# Editing a nanobody against a TIGR01244 family phosphatase

The target is a TIGR01244 family phosphatase from Oceanospirillales.

Target sequence: MKYQALSPRYAVAPQIEPQDVTTIKSDGFSIVICNRPDGEVDGQPSADSIRAACEEAGLTFEFCPMTGPNADPADVARLRELLQGESKIFAYCRTGNRSSVFYQLAQE

Starting nanobody: QVQLQESGGGLVQAGGSLRLSCAASGSSISNHIAGWYRQAPGKQREFVAISYGSITVYAGSVKGRFTISRDNAKNTVYLQMNSLEPEDTAVYYCNVDKDTDDYWGQGTQVTVSA

Predicted structure:
């Protein structure tokens, strides 16, 4: 599975499938963040399908959808809290770009 | 809706510099995430840099050597590549995320000789 680390504890990726969650867990991630709203394209895995796979694998799932580069301030505040801990975070959207912006917003 | 045209690639010796340009047409890109990806032979496409407003994010392998910038008046995104290494050899693709779509250029070849 292809993803890009932005820091030791935060990685970004394009859209994942439910079956990718076991690899995400085995690579040491414990939190999965979805930055992609449901229904952007036909055949897109729903956030709930990824959440279900995460719950089955024992990972925390956070739904922080972004329309374009804008994020809900509450979601950014949540990411800041998660970054204070030691958990490795895997964030995805369509291309990974929104998840990268999300990380940088939390650094401000 | 958005058409992207990369330019500025070429052959350069290690330690050299290149500046890539991505001219966008069809729609303004000033309020959208724009960036650069690259694909080396036999490898998957990988992230290089993105820009949105004052926000920039870089892949670790290029941080400190590459700089992404924009000229909104020209609807253009740039990638200044300094201290080039043979490992930077790839086709470089411009990318824009607009609404629910992602747009890509056809790519420009960058070759860094030892």
């Amino acid at each position: 599975m292809k993803y890009q680390a932005l820091s030791p504890r935060y990685a970004v990726a394009p859209q994942i499938e439910p079956q990718d969650v076991t690899t995400i867990k085995s690579d040491g991630f414990s939190i999965v963040i979805c930055n992609r709203p449901d229904g952007e394209v036909d055949g897109q895995p729903s956030a709930d399908s990824i959440r279900a796979a995460c719950e089955e694998a024992g990972l925390t799932f956070e739904f922080c959808p972004m329309t374009g580069p804008n994020a809900d301030p509450a979601d950014v505040a949540r990411l800041r809290e998660l970054l204070q801990g030691e958990s490795k975070i895997f964030a995805y959207c369509r291309t990974g770009n929104r998840s990268s912006v999300f990380y940088q917003l939390a650094q401000e | 809706q958005v058409q992207l045209q990369e330019s500025g690639g070429g052959l350069v010796q290690a330690g050299g510099s290149l500046r890539l340009s991505c001219a966008a047409s069809g729609s303004s890109i000033s309020n959208h995430i724009a960036g650069w990806y690259r694909q080396a032979p036999g490898k998957q496409r990988e992230f290089v840099a993105i820009s949105y407003g004052s926000i920039t994010v870089y892949a670790g392998s290029v941080k400190g050597r590459f700089t992404i910038s924009r000229d909104n008046a020209k609807n253009t995104v740039y990638l200044q590549m300094n201290s080039l290494e043979p490992e930077d050899t790839a086709v470089y693709y411009c990318n824009v995320d607009k609404d629910t779509d992602d747009y890509w250029g056809q790519g420009t070849q960058v070759t860094v000789s030892a």

Every structure and binding outcome described here is a computed prediction, not a measurement.

1. With D to E at position 97, T to G at 100 and D to L at 102 applied in CDR3, binding is predicted to be reduced. Binder D97 hydrogen-bonds to target T95 and N97, whereas the longer E97 keeps only T95. G100 gives up packing against target E40, and L102 cannot form the salt bridge to target R94. Any of these could contribute, and the starting design remains the reference.

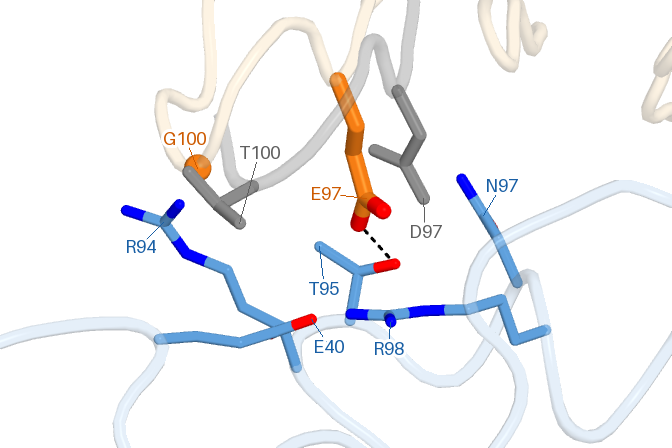
D to E at 97 and T to G at 100, with old side chains gray, new ones orange, and target residues including E40, T95 and N97 blue. Only one of the repeated predictions is pictured each time, with dashes for its possible hydrogen bonds; a bond that most other predictions lack is treated as absent in the text.

2. What happens with V to T at position 57, T to I at 100 and D to E at 102 is that predicted binding drops sharply. The variant cannot be placed reliably, so its contacts are unknown. In the reference, V57 of CDR2 sits against target L6, S100 and Q104, where trading a methyl for a hydroxyl may be costly.

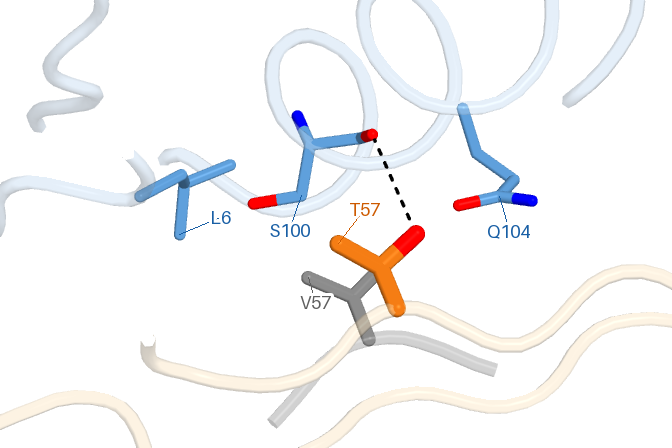
V to T at 57, beside target L6, S100 and Q104.

3. Next come I to K at position 50 and D to K at 97. This binder is expected to bind far more weakly than the reference, and its pose is uncertain. Both original side chains meet target N97, so two long, positive lysines would plausibly crowd that spot and bury charge there.

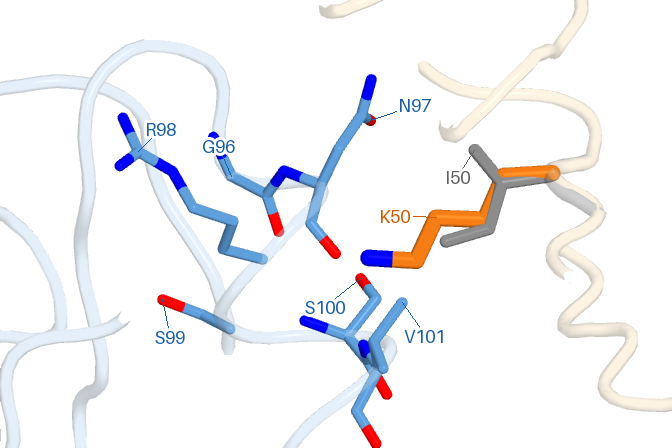
I to K at 50, with the variant laid onto the earlier pose, near target N97, S100 and V101.

4. Adding G to K at position 53 and T to R at 100 should make modelled binding tighter. Position 53, in CDR2, has no lasting target contact before or after. R100 does what T100 did, lying against target E40 and hydrogen-bonding through its backbone to target R94. A positive charge beside E40 is a reasonable explanation, though neither edit is tested alone. Both enter the new reference.

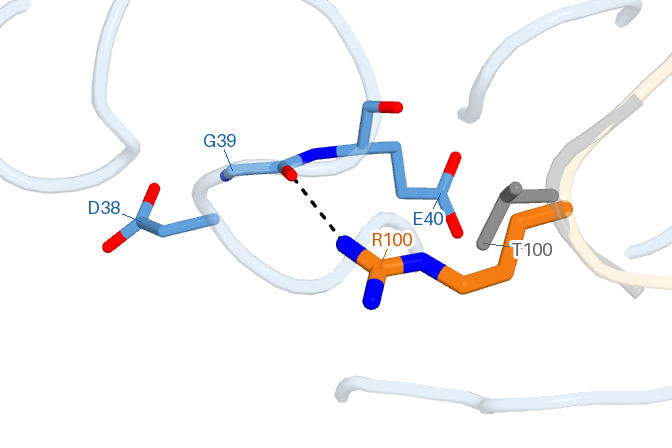
T to R at 100, beside target D38, G39 and E40.

5. Relative to the reference, a binder with I to T at position 50, Y to L at 52 and D to W at 101 is predicted to bind much worse. No dependable pose emerges. The edits shrink two CDR2 side chains, I50 on target N97 and S100 and Y52 on target P69, and remove the charge that pairs D101 with target R94. Their effects cannot be separated.

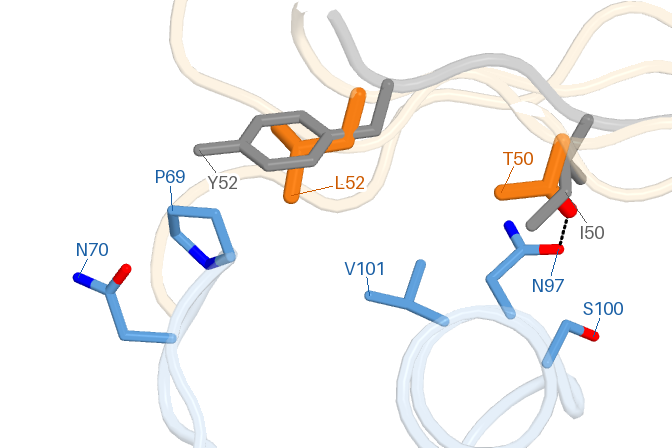
I to T at 50 and Y to L at 52, near target P69, N97 and S100.

6. When I to L at position 55 and D to E at 102 are applied, computed binding weakens greatly. L55 in CDR2 still touches target Q104 and L105. E102 still lies against target R94 and T95, but neither it nor binder D101 now forms a salt bridge to R94. Conserving an acid's charge evidently need not conserve its geometry, though the altered branching at 55 may also matter.

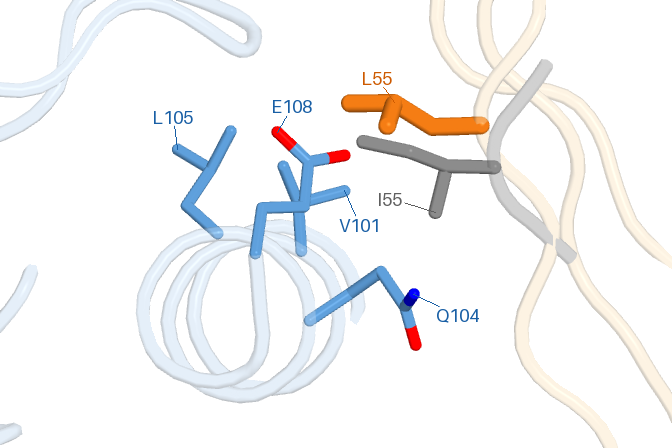
I to L at 55, beside target Q104 and L105.

7. With Y to M at position 52 and V to T at 57 applied, expected binding is greatly reduced. The docking is too uncertain to read. Flexible methionine may be a poor substitute for a flat ring against target P69, and threonine again brings polarity to a position facing target L6.

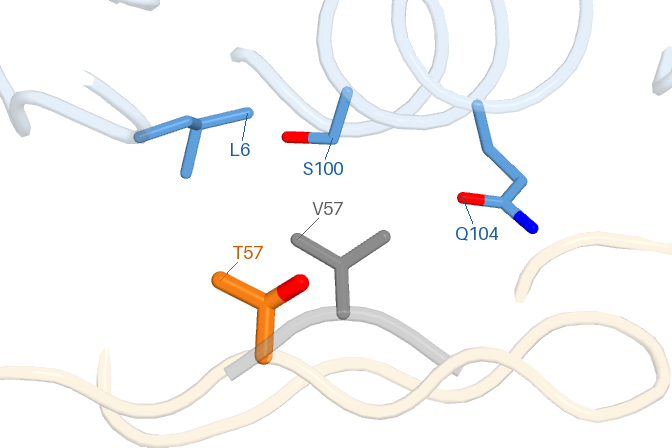
V to T at 57, with target L6, S100 and Q104.

8. What happens with Y to I at position 52 and R to G at 100 is that predicted binding goes down. I52 keeps target P69 and adds V101, while framework F47 gains a backbone hydrogen bond to target Q4. However, G100 has no side chain to lay against target E40, and binder I50 slips off target S100. The losses seem to outweigh the gains.

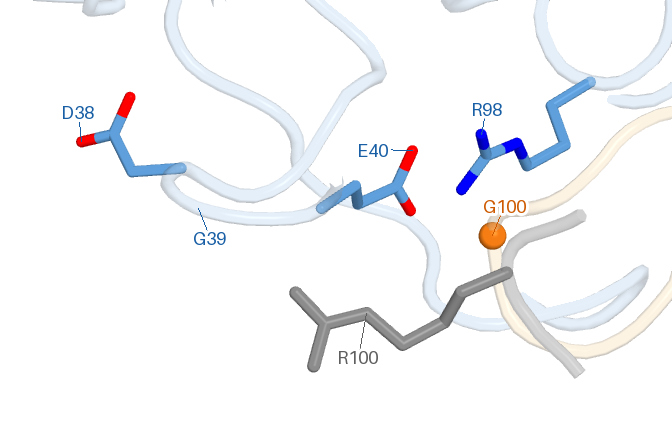
R to G at 100, near target D38, G39 and E40.

9. Here the edits are Y to H at position 52, V to I at 57 and D to F at 101. This binder is modelled as binding far more weakly than the reference. H52 stays on target P69, but I57, although larger, loses target L6, and binder I55 loses target L105. F101 exchanges a salt bridge to target R94 for a glancing contact with E40, probably a poor trade.

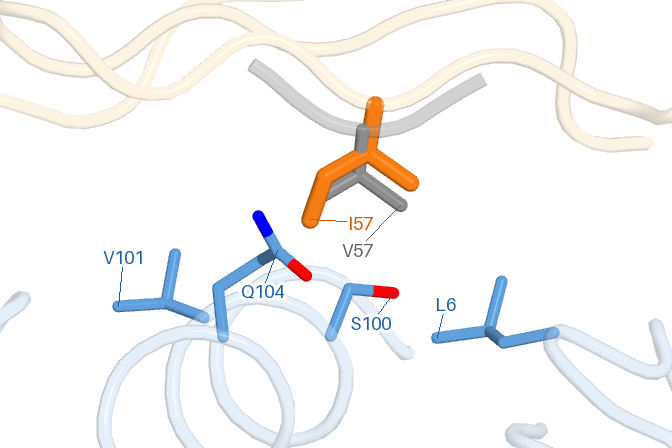
V to I at 57, among target L6, S100 and Q104.

10. Adding I to V at position 50 and D to G at 102 is expected to make binding much weaker. V50 reaches target N97 but no longer S100. G102 merely grazes target R94, where D102 made a salt bridge and rested on both R94 and T95. Both edits remove atoms from the interface, probably leaving it underpacked.

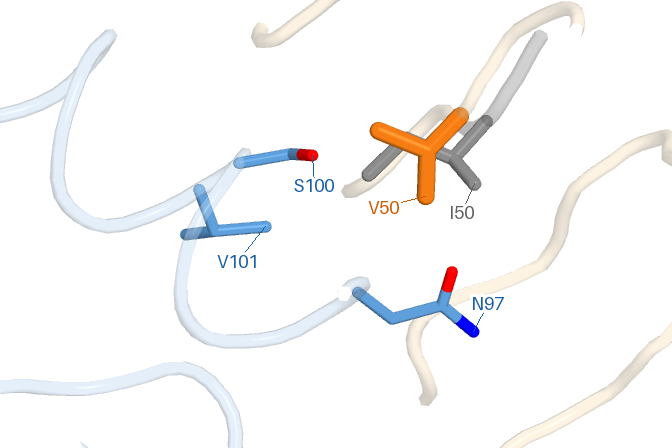
I to V at 50, beside target N97, S100 and V101.

11. Relative to the reference, the variant with R to V at position 100 and D to L at 102 is predicted to bind far worse. Both new side chains keep their packing partners, but target R94 loses the backbone hydrogen bond from binder position 100 and the salt bridges from 101 and 102. Binder D97 also stops packing against target N97. Stripping so many polar partners from R94 together may be the cost.

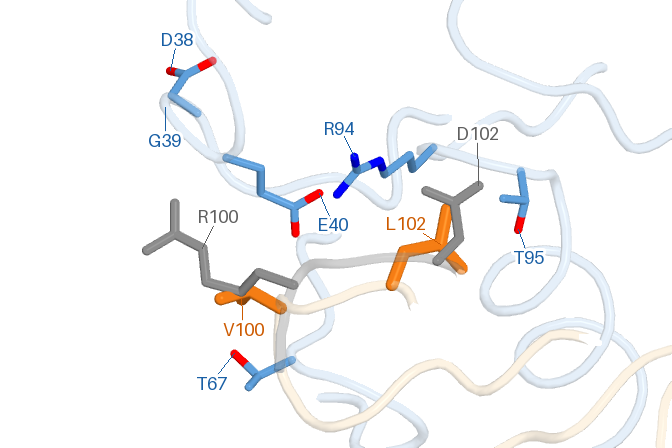
R to V at 100 and D to L at 102, near target E40, R94 and T95.

12. When Y to P at position 52, I to T at 55 and V to I at 57 are applied, modelled binding weakens severely. There is no trustworthy pose to inspect. Proline could distort the CDR2 backbone, and threonine offers less nonpolar surface than I55 does to target Q104 and L105.

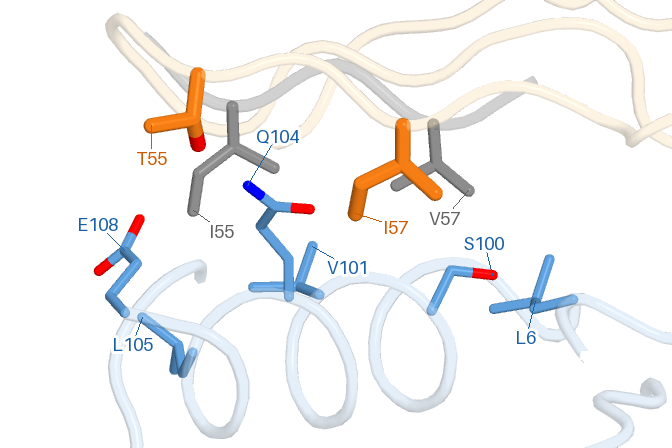
V to I at 57 and I to T at 55, near target L6, Q104 and L105.

13. With N to Y at position 31, Y to L at 52 and I to L at 55 applied, predicted binding is much reduced. The binder's placement is again unresolved. N31 in CDR1 only brushes target P69 in the reference, so tyrosine may be too bulky there, but both leucines have already appeared in weaker variants.

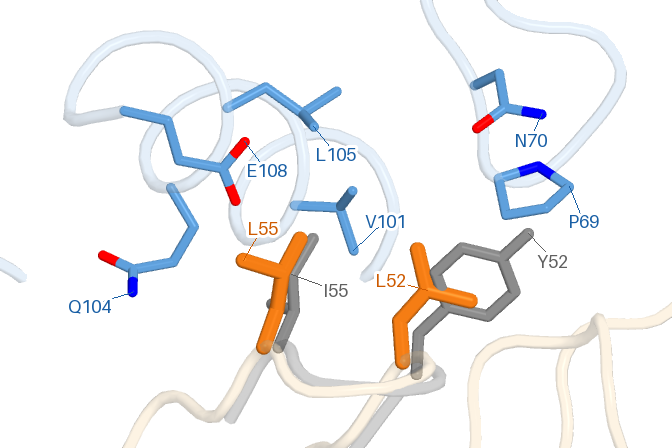
I to L at 55 and Y to L at 52, near target P69, Q104 and L105.

14. What happens with T to R at position 56, D to G at 99 and D to L at 102 is that predicted binding goes up. R56 loses threonine's faint contact with target Q104. G99, unlike D99, skims target E40, T67, R94 and R98, and binder Y52 gains a hydrogen bond to target N70. L102 rests on target R94 and T95, while the salt bridges from 101 and 102 disappear, along with some CDR2 packing. Since L102 also appeared in rounds 1 and 11, context seems decisive; perhaps glycine lets CDR3 settle closer. All three edits join the reference.

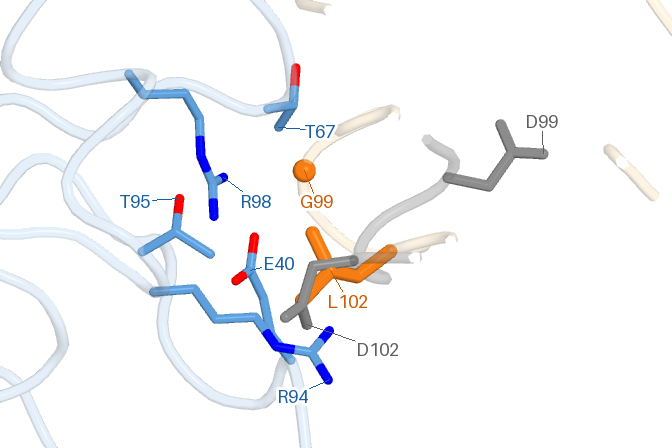
D to L at 102 and D to G at 99, near target E40, R94 and T95.

15. Now take K to R at position 98, R to T at 100 and L to E at 102. This binder is computed to bind far more weakly than the reference. R98 loses a light touch on target T67. T100 lies against target E40 but lacks R100's hydrogen bonds to target G39 and R94. E102 leaves target T95, and although it and binder D97 both form salt bridges to R94, these apparently do not compensate.

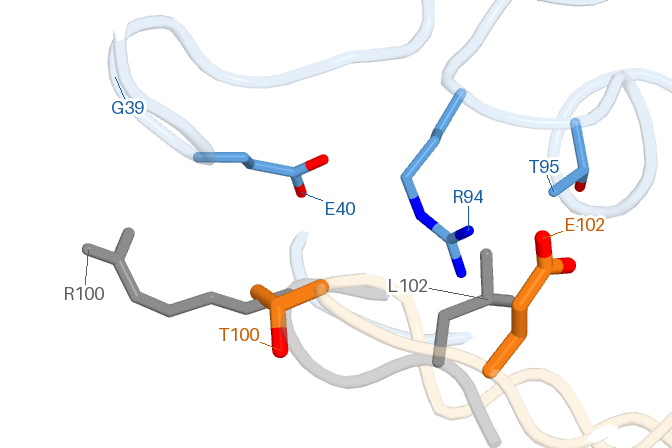
R to T at 100 and L to E at 102, with target G39, E40, R94 and T95.

16. Adding N to S at position 31, I to L at 33 and N to G at 95 should make predicted binding much weaker. In CDR1, S31 loses a marginal contact, and L33 keeps target P69 and N97 but lets go of R98 and V101. G95 in CDR3 gives up the hydrogen bond to target N97. A looser hold on this helix is the likely cause, despite added framework contacts.

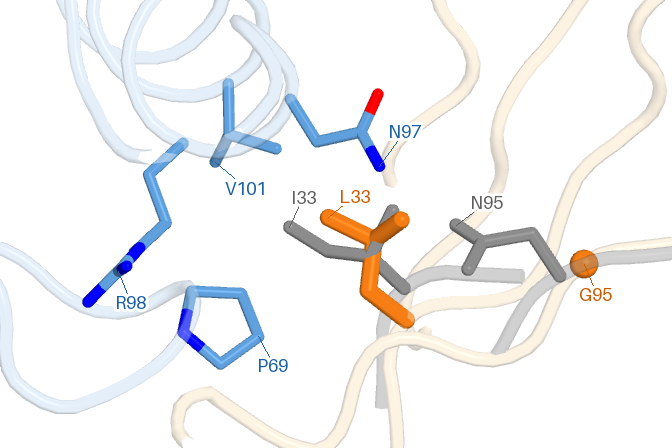
I to L at 33 and N to G at 95, near target P69, N97, R98 and V101.

17. Relative to the reference, a binder with H to Y at position 32 and I to L at 50 is predicted to bind better. Position 32 in CDR1 makes no persistent target contact either way, and L50 sits on target N97 as I50 did. Binder G99 gains a backbone hydrogen bond to target R94. The edited residues' own contacts do not explain the gain, which may be indirect. Both edits are kept.

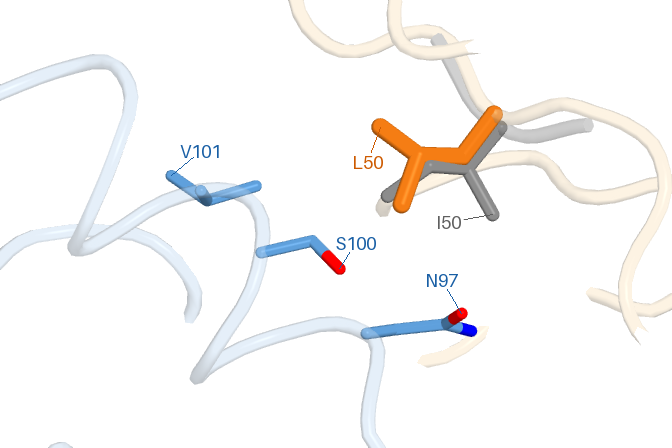
I to L at 50, beside target N97, S100 and V101.

The round 17 design is the best overall, with a confidently modelled interface and far better predicted binding than the start. It carries Y32, L50, K53, R56, G99, R100 and L102.

Final sequence: QVQLQESGGGLVQAGGSLRLSCAASGSSISNYIAGWYRQAPGKQREFVALSYKSIRVYAGSVKGRFTISRDNAKNTVYLQMNSLEPEDTAVYYCNVDKGRDLYWGQGTQVTVSA

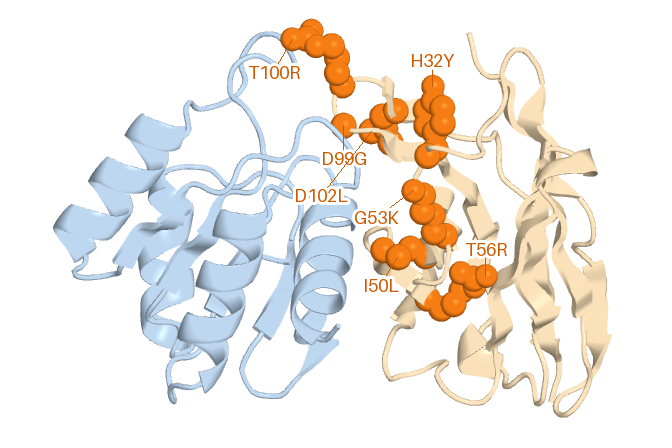
The final complex, with the target pale blue, the binder pale orange and side chains that differ from the start as orange spheres.

The predictions favor a closely fitted, largely nonpolar binder surface over target N97 to Q104 and nearby P69: branched side chains at I33, L50, I55 and V57, and a tyrosine at 52 that also hydrogen-bonds to target N70. Target T95 and N97 take hydrogen bonds from binder Y37 and the short acid D97, while framework E46 and F47 meet target K2 and Q4. In CDR3, the favored combination is glycine at 99, arginine at 100 reaching target G39 and E40, and leucine at 102 against target R94 and T95.

The predictions disfavor replacing binder Y52, reshaping 33, 55 or 57, small or charged residues at 50, giving up R100, and glutamate or glycine at 102. Salt bridges to target R94 appear dispensable in the right loop context. Because every edit came with others, these preferences are best read as applying to combinations.